# Side-chain swaps in an antibody Fv against a MerR family regulator

A single loop glutamate stands out in the otherwise basic, arginine-rich site examined here. The target was a MerR family transcriptional regulator from Salicibacter's namesake genus Salicibibacter, possibly one domain of the full protein. All structures and binding effects described below were computed, not measured.

Target sequence: MPLFSIRIVKDLTDLTPRQIRYYESHGFVTPARTEGNQRLFSFADVDRLLDIKQLTERGINMAGIKEVFRDRAEQEEKQSKAERERIETKRLHEQLRWEALNNAHAHKASMIQGQIAHFFH

Starting Fv: VH: EVKLDETGGGLVQPGRPMKLSCVASGFTYTLKSYNWVRQSPEKGLEWVAQILIEDDEIETYYSDSVKGRFTISRDDSKSSVYLQMNNLRVEDMGIYYCTGLVDNILYWGQGTSVTVSS VL: DVVMTQTPLSLPVSLGDQASISCRSSQSALSSNGENFLRWYLQKPGQSPKVLIYKASNRASGVPDRFSGSGSGTDFTLKISRVEAEDLGVYFCSQSQGPSETFGGGTKLEIK

Computed backbone of the complex, before any changes:
């Protein structure tokens, strides 16, 4: 949700407008634009700029900052994908358990078992 | 009353320069952005350039058809915006409008005519 | 590159009729903050364009309520519920993308 003008972002981050535009040009933030083409930054944009400031203060250059954010995005995607798969596997296990208890669906239990082996391998 | 008044149009030979002016009057606030938009029978309405001020920083933008030849500038002490047009071509001819956006209201001037002919 | 396509090119009407004009964009007019930066204009002979509708559906000050805009994304419609003589002229849609504005080719509203 875009809320902040570049002036407010300057005050919140203690970055100059030139620095903020520089990071935008490198794709680190992509603020929304008003109909008059003025920048509006979200909370996430401000957080990203603060992260960049902190990394820069540690002496990390722009290439390193890009790599840090790339690695974080990849780890977040892996964790999100693993969580979705874990939830789906739990649901399949519950279904297989119910079908095994009923004993009338041995063929379906065998088919579901193959699906579960796929997730665990 | 609030208005935008364009001046500076006229007849010019291809390859020659021309400078357009736009004066904003009656506005309570300095306008953040100004645009030039042109209109011709062949191409209709076309955005030409924008000048934007954000936290005392000025940014300029140009359509690809005029980039490198036209320069937009502003003088807020005179409530004015300018379009310096260099190396004019026949395809640049048309009516040039100055526009400005304030609080969702887009103001248009009455336009100034630019004729490019040898 | 954004292309704005208006239909029809000419719209003959009788006074009192409803009129409907379509505008389609090759790229979504929906900005990242959820607003459609689409305008409708009326241009009468010898005059500059006048804004009728901004942000797809909001009437500009002084515009009668017989004008209404609708649509989102790539497809937009201007409706005039009861055409009056003062409504005749050429209608344009436009989409803003960053600093630039792309205009449709126009729709001439004229008497049958």
């Amino acid at each position: 949700m875009p809320l902040f003008s570049i002036r407010i972002v300057k005050d919140l981050t203690d970055l100059t407008p030139r620095q903020i535009r520089y990071y935008e040009s490198h794709g680190f933030v992509t603020p929304a634009r008003t109909e008059g083409n003025q920048r509006l930054f979200s909370f996430a944009d401000v957080d990203r700029l603060l992260d960049i400031k902190q990394l820069t203060e540690r002496g990390i250059n722009m290439a390193g900052i890009k790599e840090v954010f790339r690695d974080r995005a990849e780890q977040e995607e892996k964790q999100s994908k693993a969580e979705r798969e874990r939830i789906e596997t739990k649901r399949l296990h519950e279904q297989l358990r119910w079908e095994a208890l009923n004993n009338a669906h041995a063929h379906k239990a065998s088919m579901i078992q193959g699906q579960i082996a796929h997730f665990f391998h | 009353e609030v208005k935008l008044d364009e001046t500076g149009g006229g007849l010019v030979q291809p390859g020659r320069p021309m400078k357009l002016s736009c004066v904003a009057s009656g506005f309570t606030y300095t306008l953040k952005s100004y645009n030039w938009v042109r209109q011709s029978p062949e191409k209709g309405l076309e955005w030409v350039a924008q000048i934007l001020i954000e936290d005392d920083e000025i940014e300029t933008y140009y359509s690809d058809s005029v980039k490198g030849r036209f320069t937009i500038s502003r003088d807020d002490s005179k409530s004015s915006v300018y379009l310096q047009m260099n190396n004019l071509r026949v395809e640049d001819m048309g009516i040039y409008y100055c526009t400005g956006l304030v609080d969702n209201i887009l103001y248009w001037g009455q336009g100034t005519s630019v004729t490019v002919s040898s | 590159d954004v292309v704005m396509t208006q239909t029809p090119l000419s719209l003959p009407v009788s006074l009192g009729d409803q009129a409907s004009i379509s505008c389609r964009s090759s790229q979504s007019a929906l900005s990242s903050n959820g607003e459609n930066f689409l305008r409708w204009y009326l241009q009468k002979p010898g005059q500059s364009p006048k804004v009728l509708i901004y942000k797809a559906s909001n009437r500009a000050s002084g515009v009668p309520d017989r004008f209404s805009g609708s649509g989102s994304g790539t497809d937009f419609t201007l409706k005039i519920s009861r055409v009056e003589a003062e409504d005749l002229g050429v209608y344009f849609c436009s989409q803003s993308q960053g600093p630039s504005e792309t205009f449709g080719g126009g729709t001439k509203l004229e008497i049958k």

Numbering is sequential along each chain. Binder residues are marked heavy or light, and unmarked residues belong to the target. A script chose the swaps, and each candidate was built on and compared with the running best, initially the starting Fv.

## Lysine in place of heavy Val102, serine in place of heavy Asn104

In CDR-H3, heavy Val102 had no stable target contact and heavy Asn104 grazed the loop glutamate, Glu35. Predicted affinity was essentially unchanged, and neither swap was kept. The serine hydrogen-bonded to Glu35 without evident benefit, while the lysine found no partner.

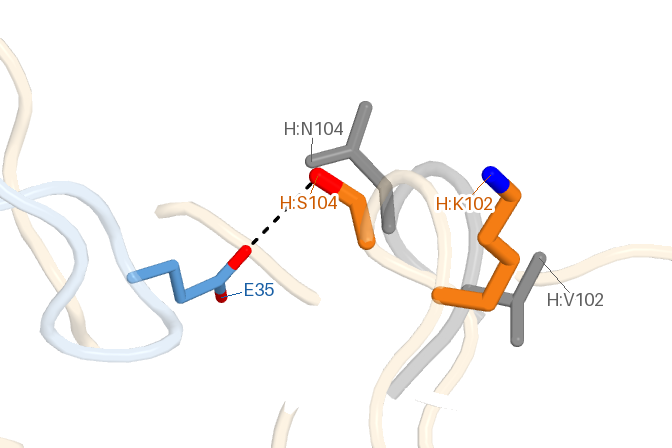
Heavy Lys102 and Ser104 are shown with Glu35, with old side chains in gray, new ones in orange and target residues in blue. Only one of the repeated predictions is pictured each time, with dashes for its possible hydrogen bonds; some don't hold up in repeat predictions, and the text doesn't count them.

## Tryptophan in place of light Phe37

Light Phe37, in CDR-L1, lay against Thr34 and Glu35. Predicted affinity held steady, so phenylalanine stayed. The larger ring also reached Arg33, but light Arg39 and light Lys55 stopped packing on Glu35, which may have cancelled the gain.

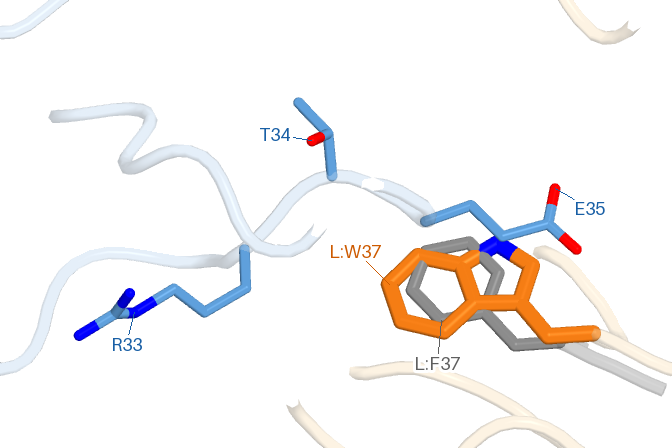
Tryptophan in place of light Phe37 is shown with Arg33, Thr34 and Glu35.

## Phenylalanine in place of light Asn33, tyrosine in place of light Phe37

Light Asn33, also in CDR-L1, rested on Pro2, and light Phe37 on Thr34 and Glu35. The pair left predicted affinity about level and was dropped. Light Phe33 added contacts with Ala32, Arg33 and Leu40, and the tyrosine hydrogen-bonded to the backbone of Arg33 and Glu35, although light Lys55 left Glu35. A broader interface was not automatically a better one.

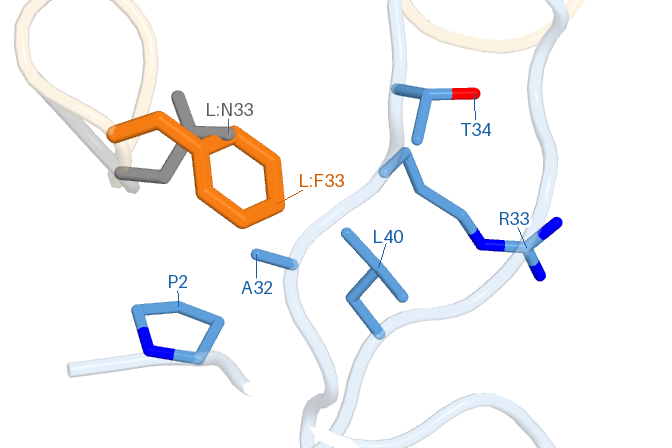
Phenylalanine in place of light Asn33 is shown with Pro2, Ala32, Arg33 and Leu40.

## Lysine in place of heavy Glu54, asparagine in place of light Phe37

Heavy Glu54, in CDR-H2, formed salt bridges with Arg21 and Arg39, hydrogen-bonded to the Arg39 backbone and packed against Ile6, Gln38 and Arg39. Light Phe37 covered Thr34 and Glu35. Predicted affinity decreased sharply, and the candidate was discarded. It could not be placed on the target with confidence. A positive charge facing two arginines plausibly contributed, as may the loss of the ring.

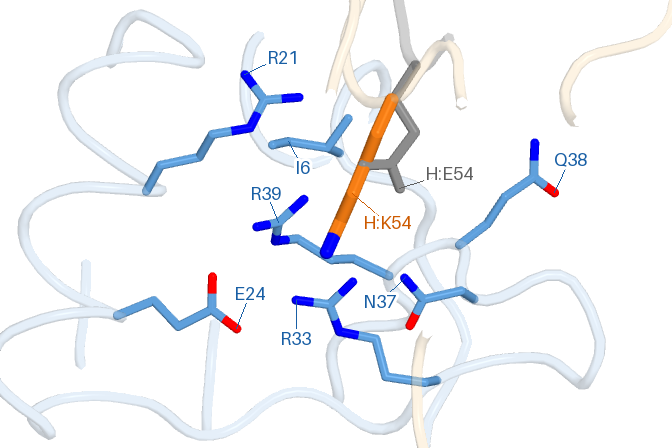
Lysine in place of heavy Glu54, overlaid on the earlier pose, is shown with Ile6, Arg21, Gln38 and Arg39.

## Valine in place of heavy Leu52, tyrosine in place of heavy Asn104

Heavy Leu52, in CDR-H2, brushed Gly36, Asn37 and Gln38, and heavy Asn104 brushed Glu35. This candidate decreased predicted affinity and was set aside. Both new residues remained marginal. Heavy Ile53 gained a backbone hydrogen bond to Gln38, while light Arg39 lost its packing on Glu35, leaving no clear cause.

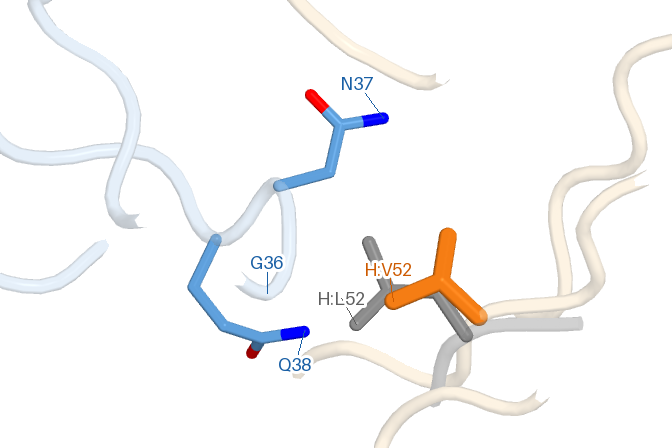
Valine in place of heavy Leu52 is shown with Gly36, Asn37 and Gln38.

## Isoleucine in place of light Asn33

The polar amide of light Asn33 sat against Pro2. With this swap alone, predicted affinity increased, giving a new running best. Isoleucine kept the same partner, and its hydrocarbon side chain probably suited the proline ring better. Elsewhere, heavy Leu52 settled onto Asn37 and light Lys55 lost its Glu35 contact.

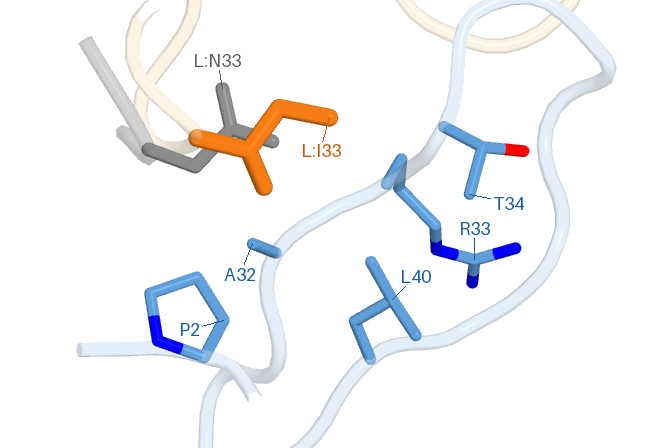
Isoleucine in place of light Asn33 is shown with Pro2, Ala32, Arg33 and Leu40.

## Proline in place of heavy Lys32, alanine in place of light Pro99

Heavy Lys32, in CDR-H1, only skimmed Gln38 in the running best, while light Pro99, in CDR-L3, packed against Asn37. Predicted affinity increased, and both swaps were carried forward. The new proline sat against Gln38, whereas the alanine scarcely reached Asn37. Closer packing and one less positive charge near a basic site may have helped, but neither swap was tested alone.

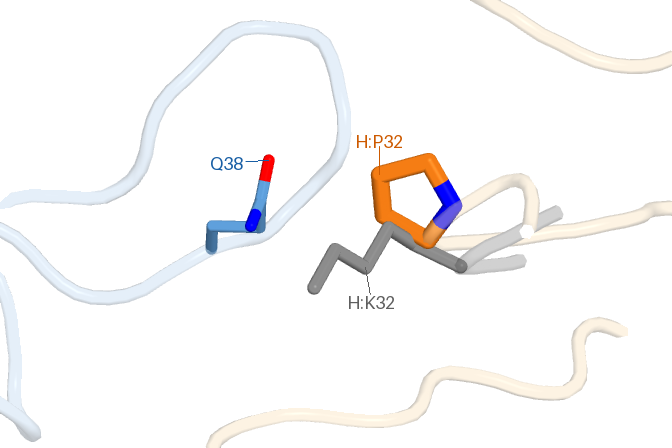
Proline in place of heavy Lys32 is shown with Gln38.

## Asparagine in place of heavy Leu52

Heavy Leu52 made glancing contacts with Arg33, Gly36, Asn37 and Gln38. No appreciable change in predicted affinity followed, and leucine was retained. Asparagine hydrogen-bonded to the Asn37 backbone, perhaps only repaying the cost of shedding water. The Arg21 salt bridge passed from heavy Glu54 to heavy Glu57.

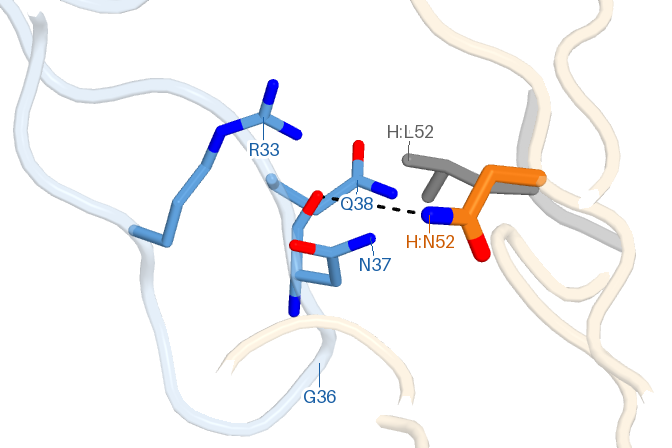
Asparagine in place of heavy Leu52 is shown with Gly36, Asn37 and Gln38.

## Phenylalanine in place of heavy Glu54, tyrosine in place of light Gly98

Heavy Glu54 bridged Arg21 and Arg39 and touched Ile6 and Gln38, while light Gly98, in CDR-L3, grazed Asn37. Predicted affinity decreased, and the pair was rejected. The phenylalanine packed on Ile6, Pro17 and Arg21, and the tyrosine had no stable contact. Losing the salt bridges and the Arg39 backbone bond was a likely cost, even with heavy Glu57 taking over Arg21.

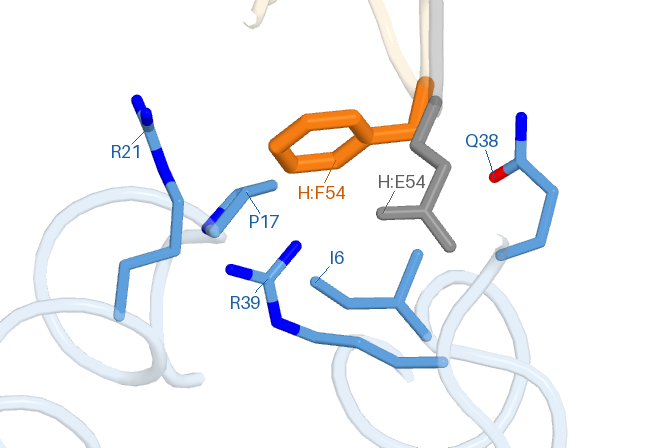
Phenylalanine in place of heavy Glu54 is shown with Ile6, Pro17, Arg21 and Arg39.

## Serine in place of heavy Leu101, isoleucine in place of light Ala99

Heavy Leu101, in CDR-H3, pressed against Glu35, and light Ala99 lay at the edge of Asn37. A large decrease in predicted affinity ruled this candidate out. Serine left Glu35 and merely brushed Gly36, while isoleucine came no closer to Asn37. The lost nonpolar cover over Glu35 may explain this, though the bulkier light-chain residue could share the blame.

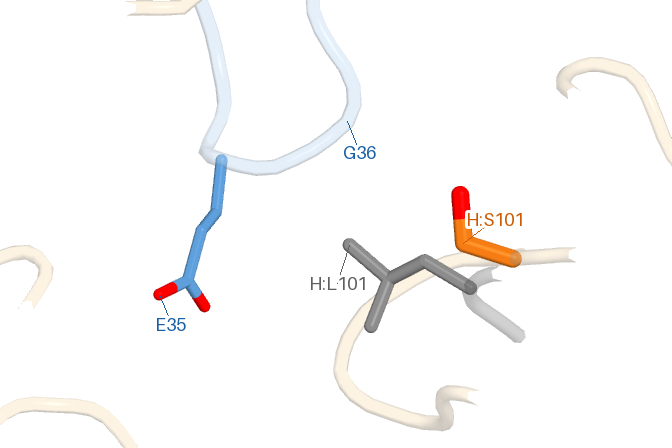
Serine in place of heavy Leu101 is shown with Glu35 and Gly36.

## Phenylalanine in place of light Ile33, asparagine in place of light Ala99

Light Ile33 packed on Pro2, and light Ala99 hardly touched Asn37. Together the swaps decreased predicted affinity and were not kept. The ring spread across Pro2, Ala32, Arg33, Thr34 and Leu40, while the asparagine stayed peripheral. Contacts did not explain the decrease, but for a second time a ring at light position 33 came with no gain.

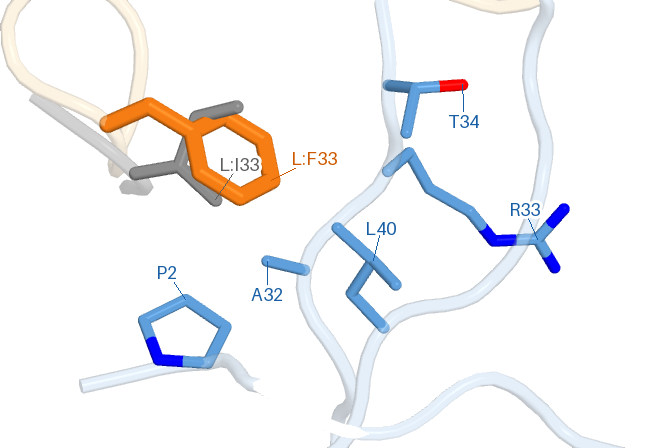
Phenylalanine in place of light Ile33 is shown with Pro2, Ala32, Arg33, Thr34 and Leu40.

## Arginine in place of heavy Asp55, leucine in place of heavy Glu57

In CDR-H2, heavy Asp55 paired with Lys10 and touched Arg7 and Pro17, while heavy Glu57 lay along Arg21. Predicted affinity stayed about the same, and the running best stood. Arginine kept only the Arg7 contact, leucine still packed on Arg21, and heavy Glu54 lost its bridge to Arg21. These two acids therefore appeared dispensable, at least when replaced together.

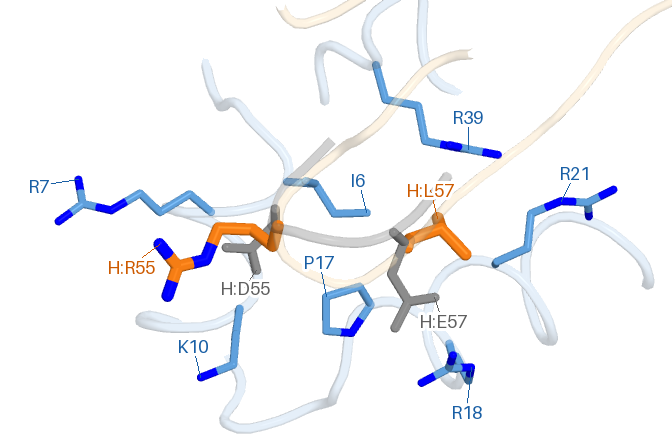
Heavy Arg55 and Leu57 are shown with Arg7, Lys10, Pro17 and Arg21.

## Aspartate in place of heavy Ile58, glycine in place of light Ser32

Heavy Ile58, in CDR-H2, had no stable target contact, and light Ser32, in CDR-L1, skimmed Pro2, Ala32 and Arg33. Predicted affinity increased, and this candidate became the running best. The aspartate made no steady contact, and the glycine only grazed Ala32. Heavy Leu52 now packed on Gln38, heavy Glu57 took Arg21 from heavy Glu54, and some packing by heavy Glu54 and heavy Asp55 was lost. The benefit was probably indirect, perhaps from extra negative charge or altered loop shape.

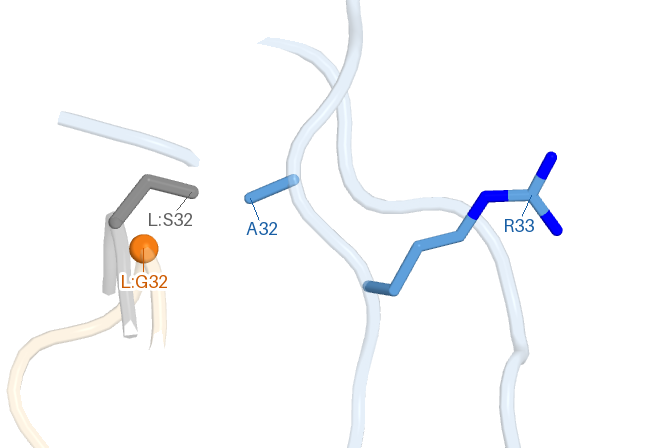
Glycine in place of light Ser32 is shown with Ala32 and Arg33.

## Asparagine in place of heavy Leu52, leucine in place of light Ala29

Heavy Leu52 now lay against Asn37 and Gln38, whereas light Ala29, in CDR-L1, had no lasting contact. Predicted affinity decreased, so both swaps were dropped. The asparagine hydrogen-bonded to Gln38 and the Asn37 backbone, and the new leucine stayed off the target. Because asparagine alone had been neutral earlier, light Leu29 may have disturbed its loop, although the background had also changed.

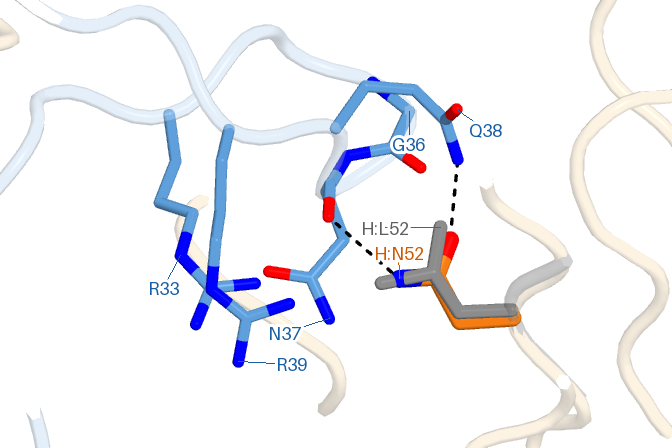
Asparagine in place of heavy Leu52 is shown with Asn37, Gln38 and Arg39.

## Aspartate in place of heavy Glu59, leucine in place of light Phe37

Heavy Glu59, in CDR-H2, packed on Arg21 and paired with Arg39, while light Phe37 spanned Thr34 and Glu35. The result was a decrease in predicted affinity, and the running best remained. Aspartate bridged both arginines, and heavy Glu54 regained Arg21 from heavy Glu57. Leucine touched Glu35 but not Thr34, suggesting that it covered the site less well than a flat ring.

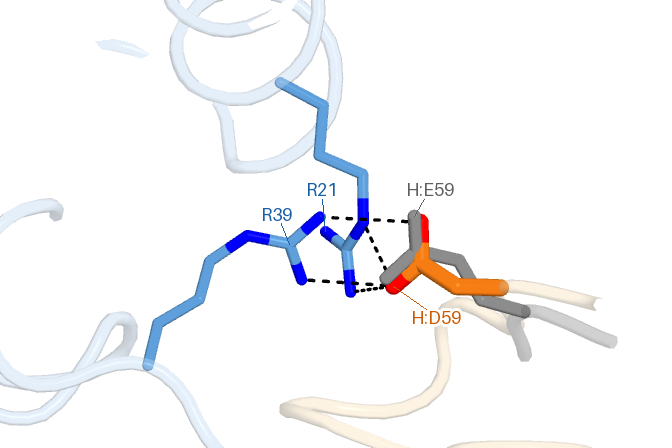
Aspartate in place of heavy Glu59 is shown with Arg21 and Arg39.

## Glutamine in place of light Phe37, lysine in place of light Arg39

Light Phe37 lay on Thr34 and Glu35, and nearby light Arg39 both packed on Glu35 and formed a salt bridge with it. Predicted affinity decreased, and neither swap survived. Glutamine missed Thr34, lysine kept only the salt bridge, and light Lys55 also left Glu35. Charge pairing apparently did not suffice without the surrounding packing.

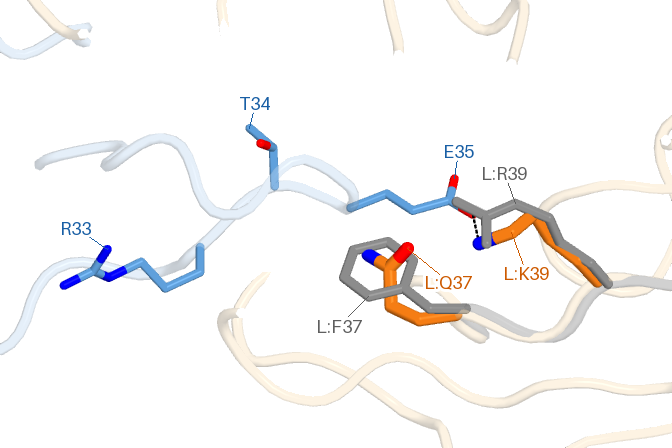
Light Gln37 and Lys39 are shown with Arg33, Thr34 and Glu35.

## Aspartate in place of heavy Glu59

Heavy Glu59 contacted Arg21 and Arg39 as before. This single swap left predicted affinity much as it was, and glutamate stayed. Aspartate again bridged both arginines, so either acid appeared to serve. The earlier decrease with this swap therefore pointed to leucine in place of light Phe37.

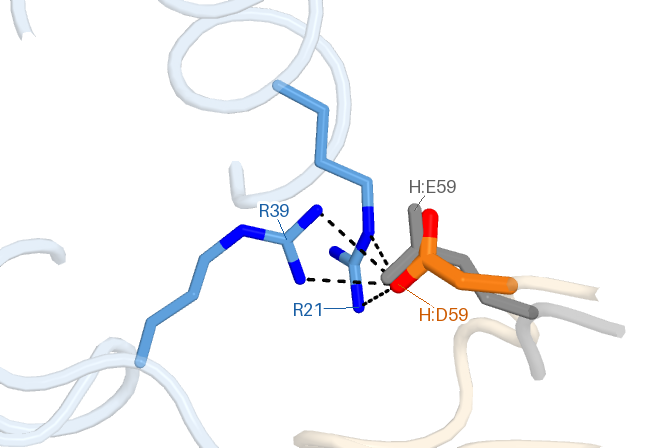
Aspartate in place of heavy Glu59 is shown with Arg21 and Arg39.

## The resulting design and what the target favors

The overall best carried heavy Pro32 and Asp58 with light Gly32, Ile33 and Ala99. Its predicted affinity showed a large increase over the start, and its interface was modelled with moderate confidence.

Final Fv: VH: EVKLDETGGGLVQPGRPMKLSCVASGFTYTLPSYNWVRQSPEKGLEWVAQILIEDDEDETYYSDSVKGRFTISRDDSKSSVYLQMNNLRVEDMGIYYCTGLVDNILYWGQGTSVTVSS VL: DVVMTQTPLSLPVSLGDQASISCRSSQSALSGIGENFLRWYLQKPGQSPKVLIYKASNRASGVPDRFSGSGSGTDFTLKISRVEAEDLGVYFCSQSQGASETFGGGTKLEIK

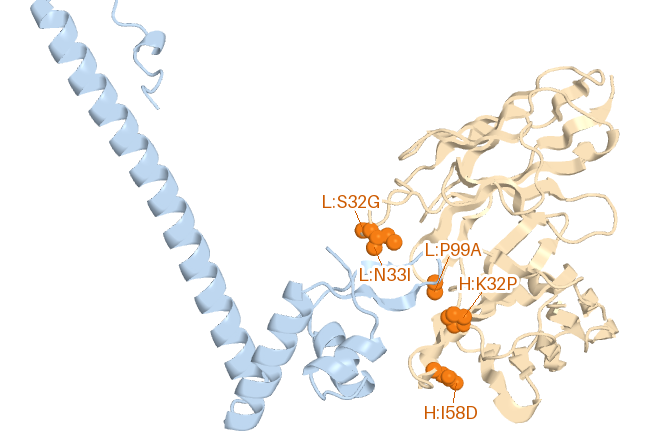
The final complex is shown with the target in pale blue, the binder in pale orange and the side chains that differ from the start as orange spheres.

The predictions favored acids facing Arg39 and Arg21, with glutamate at heavy 54 and either acid at heavy 59. Heavy Glu54 held both the side chain and the backbone of Arg39, whereas the Arg21 bridge could move between neighbors and the Lys10 bridge seemed optional.

Around Glu35, they favored close packing as well as charge: leucine at heavy 101, arginine at light 39 and an aromatic ring at light 37 that also reached Thr34. Pro2 was best met by isoleucine at light 33, the only gain traced to a single swap. Heavy Gln50, Leu52 and Pro32 held Asn37 and Gln38.

Judging mostly from paired swaps, the predictions argued against removing the acid at heavy 54, the ring at light 37 or the bulk at heavy 101, and against enlarging light Ala99. Extra hydrogen bonds or wider contacts did not by themselves increase predicted affinity.